Side-chain changes in a minibinder against holo-[acyl-carrier-protein] synthase

A lone phenylalanine sits among isoleucines, serines and threonines on the strands that form this site on holo-[acyl-carrier-protein] synthase from Bacteroidota. All structures and outcomes here come from a predictive model, and real binding may differ.

Target sequence: MIISIGCDIVEHSNFEKLGWANDENTLRRIFSKNEIAISPKVDIEKYYSSRFAVKEAVLKCLGTGMEDGISLKNIEISKSQIDLPRVSLSGKVKKISNSKRITNWHISITHTANSSAVFVIAESVELKK

Starting binder, 63 residues in three helices: MTIKEYAKELARQMRSEGFTAENAEEIKALIEAAKENAKDNPNILEMLKELEQILEDDDDDDQ

Modelled complex:
């Protein structure tokens, strides 16, 4: 059962606009240690911009903004063994997700040379006893 | 909400976020990626098919 949907599109130039290029403190407010540690050496603006777009789309799915106790680091994007994007939630974001009975997150990302677009779909899958 | 209502809401968000005709190839690629990621999920696949129909109908509504 679909619970919620979200989307975002972002230009990679936002990486410069938001000051991420030379400011690790700003990156640490938005990205987890793991996300920063695995960042590529090339196309870093695409890497960070697309993950930012996923985080924004997840918040849209949850119907919440940046209120007290919500941090974008609590929405961590990784990839599976088969290179599919996955999201892990923690903190208040995870509590909100559980309160909506969300069990599965479906993340889709595409890129052009200049932009990234994402869909995020939250569903509830009924489990057997 | 119904599957059609979710598709309409996603289309609304796409317009609000600046998905335009200039992004047509990117939009098509995103929908195809979402279908592949959800190939075992008939409700999500139906929602994505409804979304495609809404986007085609928007072009027709410009008459």
């Amino acid at each position: 059962m679909i619970i919620s949907i979200g989307c975002d599109i972002v230009e990679h130039s936002n990486f410069e606009k938001l000051g991420w290029a030379n400011d690790e403190n700003t990156l640490r407010r938005i990205f987890s240690k793991n996300e920063i540690a695995i960042s590529p050496k090339v196309d870093i603006e695409k890497y960070y911009s697309s993950r930012f777009a996923v985080k924004e789309a997840v918040l849209k799915c949850l119907g919440t903004g940046m209120e007290d106790g919500i941090s974008l680091k609590n929405i961590e994007i990784s990839k599976s063994q088969i290179d599919l994007p996955r999201v892990s939630l923690s903190g208040k974001v995870k509590k909100i997700s559980n309160s909506k009975r969300i069990t599965n997150w479906h993340i889709s990302i595409t890129h052009t040379a200049n932009s990234s677009a994402v869909f995020v779909i939250a569903e509830s899958v009924e489990l057997k006893k | 909400m119904t599957i059609k209502e979710y598709a309409k809401e996603l289309a609304r968000q796409m317009r609000s976020e600046g998905f335009t005709a200039e992004n047509a190839e990117e939009i098509k690629a995103l929908i195809e990626a979402a279908k592949e990621n959800a190939k075992d999920n008939p409700n999500i696949l139906e929602m994505l098919k409804e979304l495609e129909q809404i986007l085609e109908d928007d072009d027709d509504d410009d008459q």

That phenylalanine, the target's Phe119, meets binder residues Leu10, Met14, Leu30, Ile31, Leu48 and Leu51. Each round alters the working design, the best so far, and is judged against it.

Round 1 tries Tyr6Val/Ile44His, and predicted binding is far weaker. Binder Tyr6 hydrogen-bonds to the backbone of target Ile2 and Ile3, while binder Ile44 rests against target Ile2, His106 and Ile121. The variant cannot be placed reliably, so its contacts are unknown.

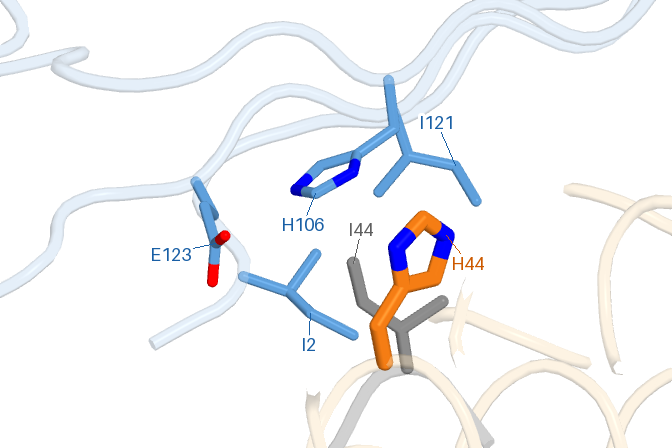
Ile44His, overlaid on the earlier pose, with the old side chain gray, the new orange, and target Ile2, His106 and Ile121 blue. Dashes in these pictures mark polar contacts in a single prediction; a bond that most other predictions lack is treated as absent in the text.

In round 2, Leu10Ala/Leu30Val is predicted to impair binding. Alanine no longer reaches target Cys7 or Phe119, and valine gives up target Ser108 and Ile109. The shorter side chains probably leave the strands less well covered.

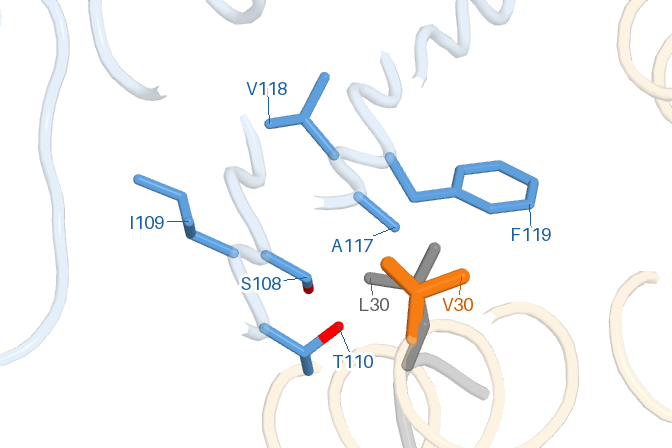
Leu30Val beside target Ser108, Ile109 and Phe119.

Met14Ile/Glu26Tyr/Leu30His/Leu48Met comes out far behind in the prediction for round 3. Histidine and tyrosine add hydrogen bonds around target Thr110, but isoleucine loses target Cys7. Burying a polar ring in place of binder Leu30 may cost more than those bonds return.

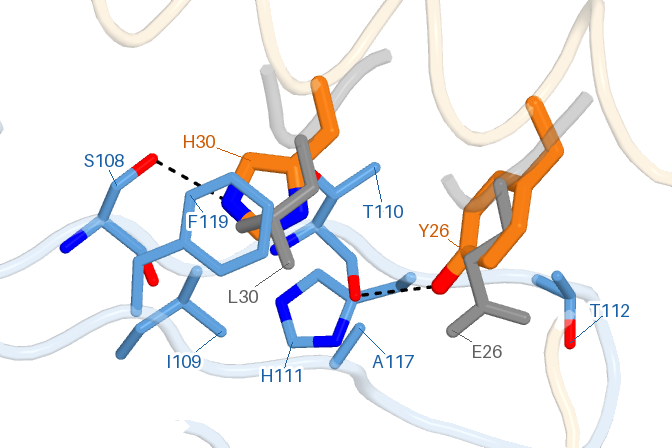
Leu30His and Glu26Tyr with target Ser108, Thr110 and His111.

Round 4 brings Ala34Gln/Asn37His/Ile44Trp/Met47Ile, which the calculation strongly disfavors. Glutamine bonds to target Ser108 and Thr110, but binder positions 44 and 47 largely let go of target Ile2. The whole binder shifts, perhaps to accommodate the added bulk.

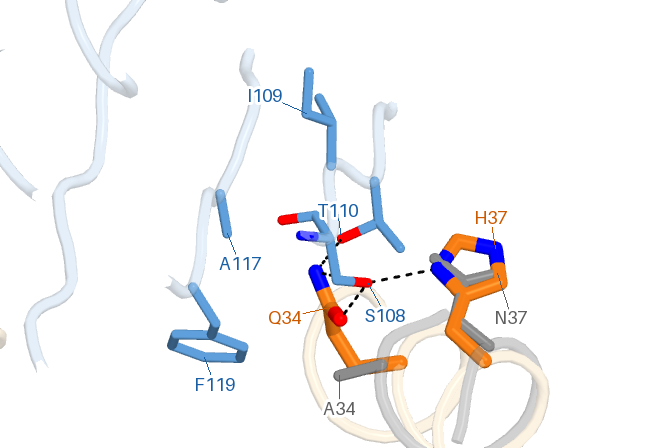
Ala34Gln and Asn37His near target Ser108 and Thr110, with the old binder overlaid on the new pose.

With Phe19Ile/Glu26Ser/Leu30Phe/Ile31Thr in round 5, predicted binding is reduced. Phenylalanine keeps the leucine's neighbors, but serine abandons target Thr112, Ser115 and Ala117, threonine leaves target Phe119, and isoleucine loses target Asp8. Thinner packing is a plausible cause.

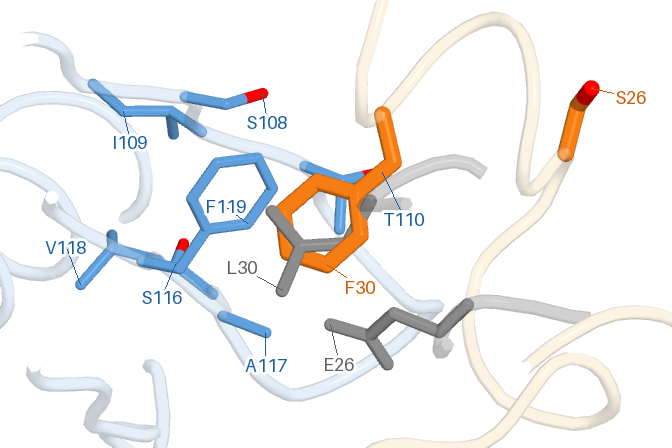
Leu30Phe and Glu26Ser facing target Ser108, Ala117 and Phe119.

Round 6 tests Glu9Lys/Phe19Tyr/Asn41Glu/Leu48Phe, and predicted binding is much weaker. Binder Phe19 covers target Cys7, Asp8, Ile9 and Ala117, whereas tyrosine only grazes that Ile9. Binder position 41 also loses its hydrogen bond to target Glu123, which may repel the incoming glutamate.

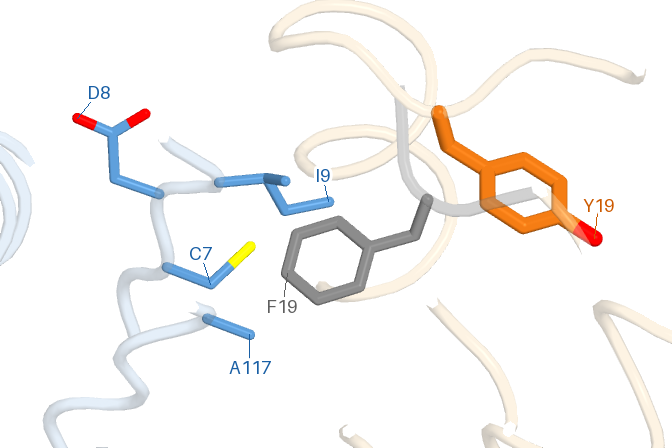
Phe19Tyr with target Cys7, Asp8, Ile9 and Ala117.

In round 7, Lys8Glu/Leu10Met/Glu26Leu/Asn43Glu is predicted to improve binding. Methionine adds contact with target Gly6, where the missing side chain presumably leaves room. Leucine trades the glutamate's hydrogen bonds for new packing against target Ile9, Thr110 and His111. Binder Glu43 settles against target Met1 and Ile2, bonding to the latter's backbone, while binder position 8 stays off the interface. All four changes enter the working design, their separate contributions unknown.

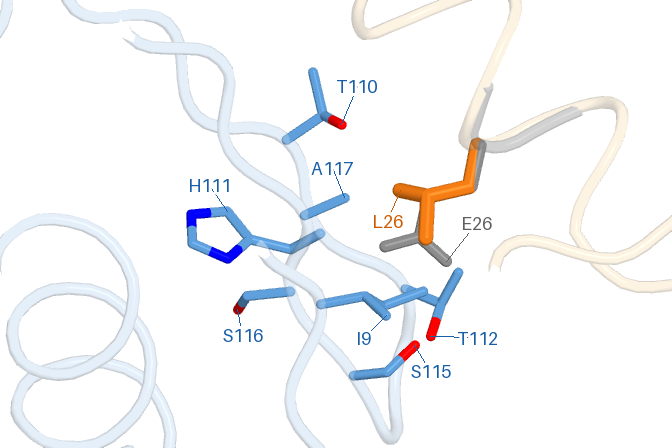
Glu26Leu among target Ile9, Thr110, His111 and Thr112.

Round 8, Met10Val/Ile31Gln/Glu43Ile/Leu51Phe, is heavily disfavored by the calculation. Valine falls short of target Gly6 and Cys7, isoleucine drops the bond to target Ile2, and binder positions 31 and 51 both leave target Phe119. The hydrophobic cluster appears to loosen.

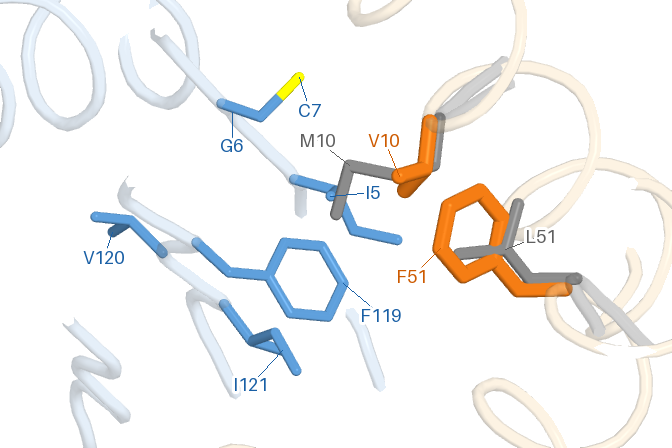
Met10Val and Leu51Phe around target Ile5, Cys7 and Phe119.

Phe19Ile/Leu48Phe comes out behind in the prediction for round 9. Binder Phe48 gains target Ile121, but binder Ile19 retains only target Ile9. The loop seems to need the broad face of a phenyl ring.

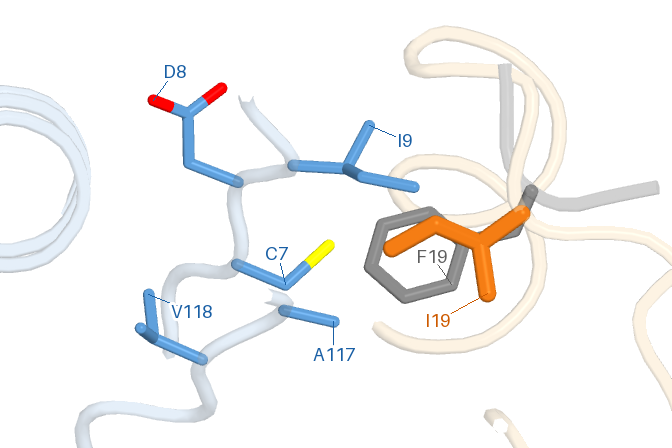
Phe19Ile near target Cys7, Ile9 and Ala117.

Round 10 introduces Asn23Tyr/Asp62Ala, and predicted binding is stronger. Where asparagine merely brushes target Ile9, tyrosine lies against it and hydrogen-bonds to target Glu11, suiting a spot where nonpolar and charged surfaces meet. Binder position 62 has no lasting contact either way, so tyrosine is the likelier contributor. Both changes are kept.

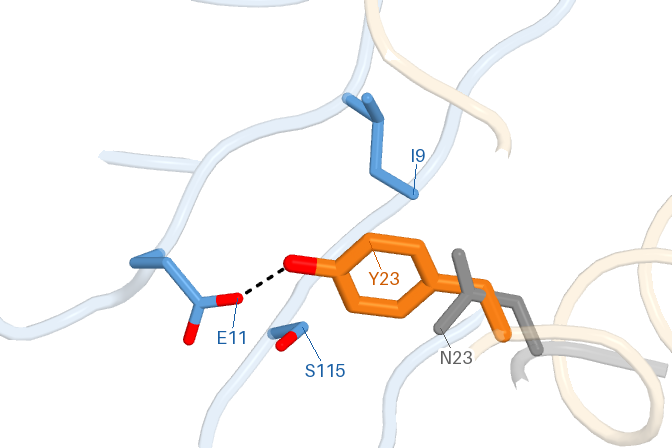
Asn23Tyr beside target Ile9, Glu11 and Ser115.

For Met10Leu/Glu17Gln/Tyr23Asn/Leu26Ile in round 11, predicted binding is reduced. The two reversions surrender target Gly6 and Glu11, and binder Ile26 misses target Ile9. Neutral glutamine also turns a salt bridge with target Lys60 into an ordinary hydrogen bond.

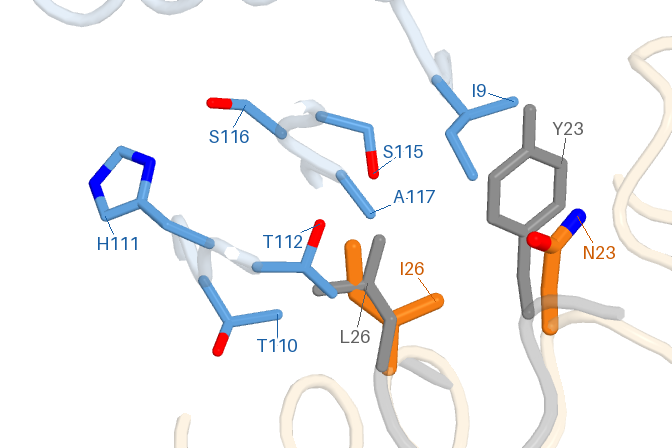
Leu26Ile and Tyr23Asn with target Ile9, Thr112 and Ser115.

Round 12 pairs Glu17Tyr/Tyr23Asp and is predicted to impair binding greatly. Binder Tyr17 bonds to target Cys7 and Lys60, but the salt bridge goes, and neighboring binder Phe19 loses most of its packing. Aspartate hardly reaches target Ile9 and forfeits the bond to target Glu11.

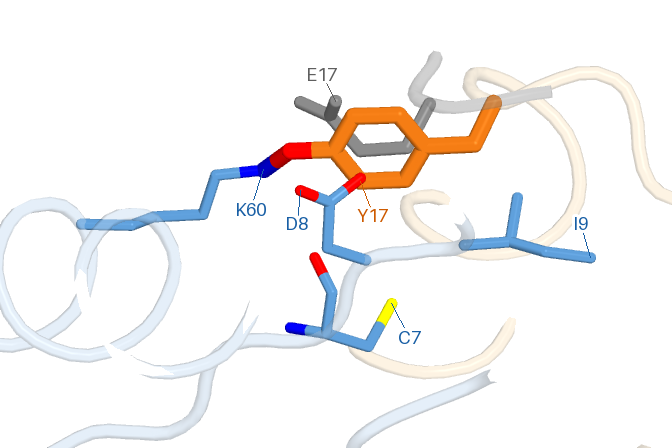
Glu17Tyr near target Cys7, Asp8 and Lys60.

With Tyr23Arg/Ala34Arg, round 13 falls far behind in the prediction. Binder Arg23 still touches target Ile9 but, despite its charge, makes no bond to target Glu11. Binder Arg34 reaches target His106, Ile107 and Phe119, possibly forcing a bulky charge into the hydrophobic cluster.

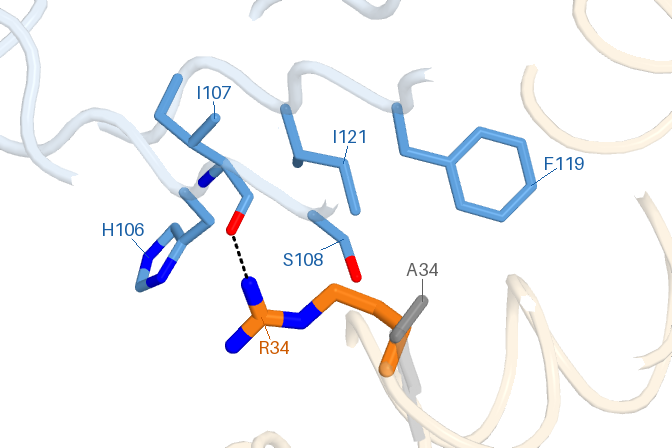
Ala34Arg facing target His106, Ile107 and Phe119.

Round 14 makes Glu9Thr/Met47Trp, and predicted binding drops sharply. Threonine nearly leaves target Ile5 as tryptophan gains it, and binder Gln13 loses its bond to that residue's backbone. These modest differences do not readily explain so large an effect.

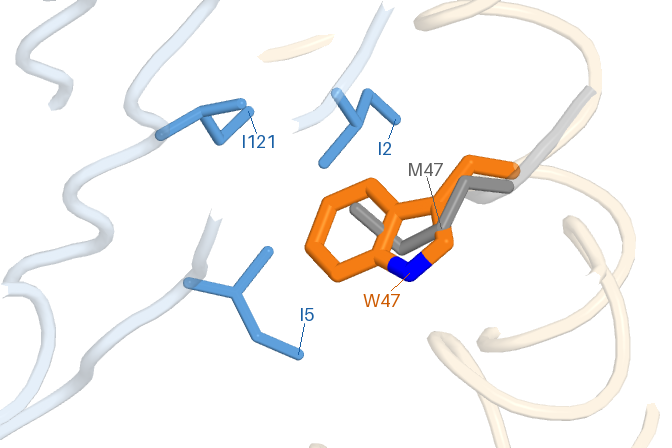
Met47Trp among target Ile2, Ile5 and Ile121.

In round 15, Glu17Asp/Leu26Lys is strongly disfavored by the calculation. Aspartate preserves the salt bridge to target Lys60, but lysine holds only target Thr112 out of the leucine's broad patch, and binder Tyr23 loses its hydrogen bond. Lost nonpolar coverage is the likelier problem.

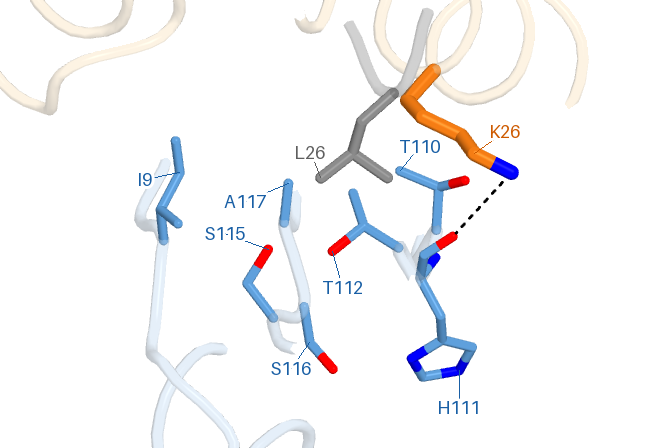
Leu26Lys beside target Ile9, Thr112 and Ala117.

Tyr6Leu/Asn41Tyr/Glu43Val/Ile44Trp, in round 16, leaves predicted binding far weaker. Hydrogen bonds to target Glu123 and to the backbone of target Ile2 and Ile3 disappear, and tryptophan loses the isoleucine's contact with target Ile2. Nonpolar contact alone may not hold this end of the site.

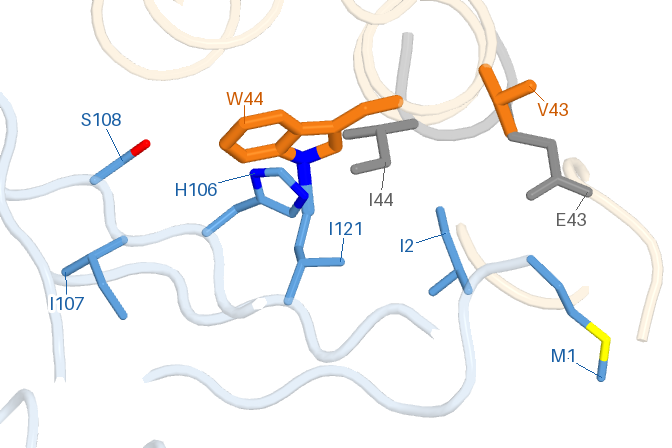
Ile44Trp and Glu43Val with target Met1, Ile2, His106 and Ile121.

Round 17 applies Tyr6Met/Glu17Asn/Ala29Ile/Asn37Trp, and predicted binding is greatly reduced. Methionine cannot reproduce the tyrosine's backbone bonds, asparagine meets target Lys60 without a charge, and tryptophan exchanges bonds to target Ile107 and Ser108 for contact with target His106 and Ile121.

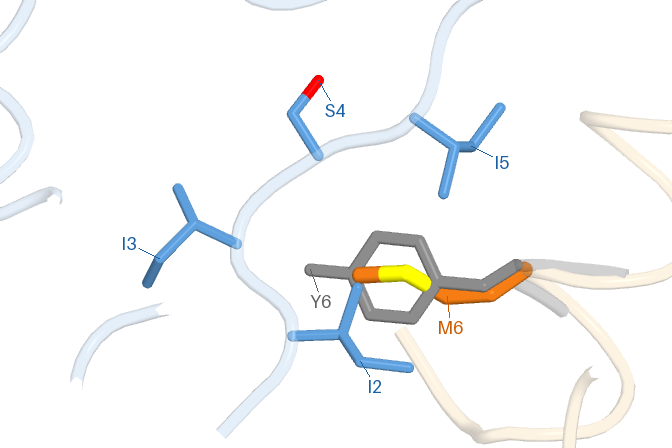
Tyr6Met along target Ile2, Ile3 and Ile5.

In round 18, Ala33Thr/Asn37Gln/Ala38Asn/Asp40Asn is favored by the calculation. Threonine adds a hydrogen bond to target Thr110. Glutamine gives up the backbone of target Ile107 but keeps the bond to target Ser108 and reaches target Leu84. The new asparagines make little or no contact. Modest polar groups seem to suit this hydroxyl-bearing strand, and all four changes carry forward.

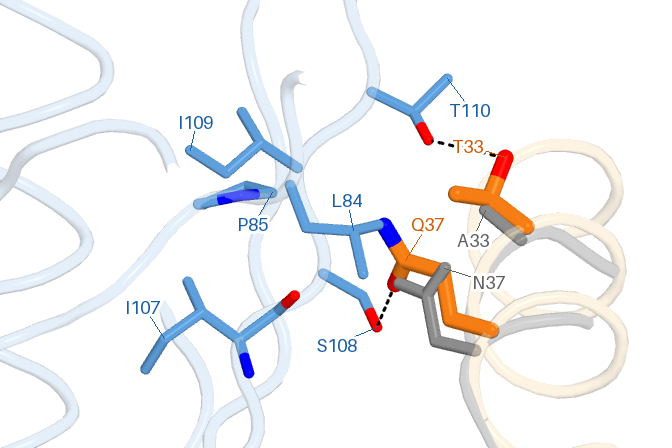
Asn37Gln and Ala33Thr near target Leu84, Ser108 and Thr110.

Round 19 tries Tyr6Leu/Leu30Lys/Asn41Arg/Glu43Met, which comes out far behind in the prediction. No dependable arrangement of the complex emerges. Plausibly, lysine puts a charge where leucine covers target Ala117, Val118 and Phe119, while the backbone bonds from binder positions 6 and 43 are lost.

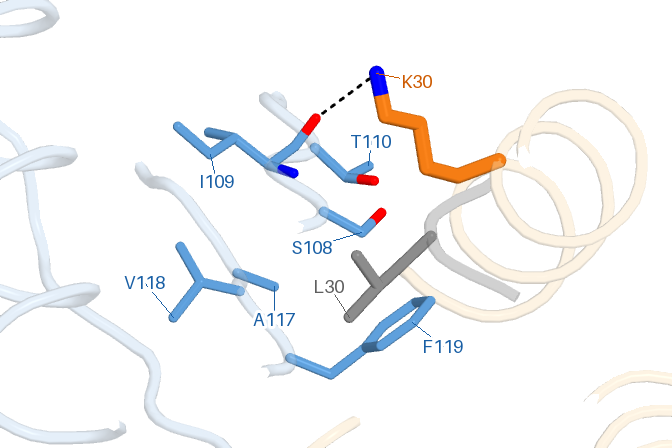
Leu30Lys with target Ser108, Thr110, Ala117 and Phe119.

The best design is the one from round 18, which also carries the changes of rounds 7 and 10. Its predicted binding is much stronger than that of the starting binder, and its interface is modelled with confidence.

Final sequence: MTIKEYAEEMARQMRSEGFTAEYAELIKALIETAKEQNKNNPEILEMLKELEQILEDDDDDAQ

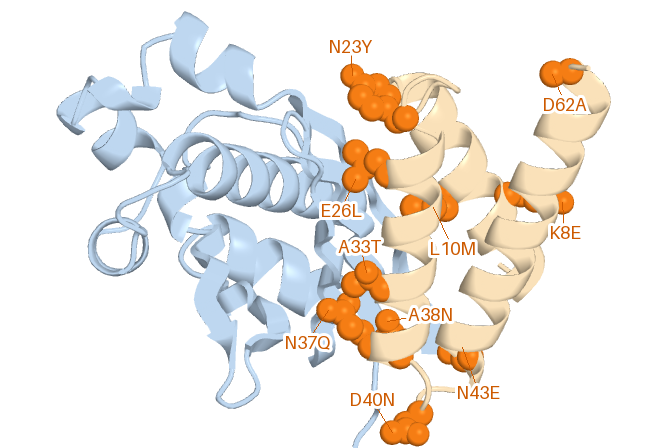
The final complex, with the target pale blue, the binder pale orange, and side chains that differ from the start as orange spheres.

The predictions favor a closely fitted nonpolar center, with binder Met10, Met14, Leu30, Ile31, Leu48 and Leu51 around target Phe119. Beside it, binder Phe19 and Leu26 cover target Ile9 and Ala117, while binder Ile44 and Met47 cover target Ile2 and Ile121.

Around that center they favor polar groups with specific partners. Binder Tyr6, Gln13 and Glu43 bond to the backbone of the target's first strand. Binder Glu17 pairs with target Lys60, and binder Tyr23, Thr33, Gln37 and Asn41 bond to target Glu11, Thr110, Ser108 and Glu123, respectively.

Because every change comes in a group, preferences at single positions remain inferences. On the binder, the predictions argue against shrinking position 10, replacing Tyr6, Phe19 or Leu30, removing the charge at 17, putting lysine at 26 or arginine at 34, and placing tryptophan at 37, 44 or 47.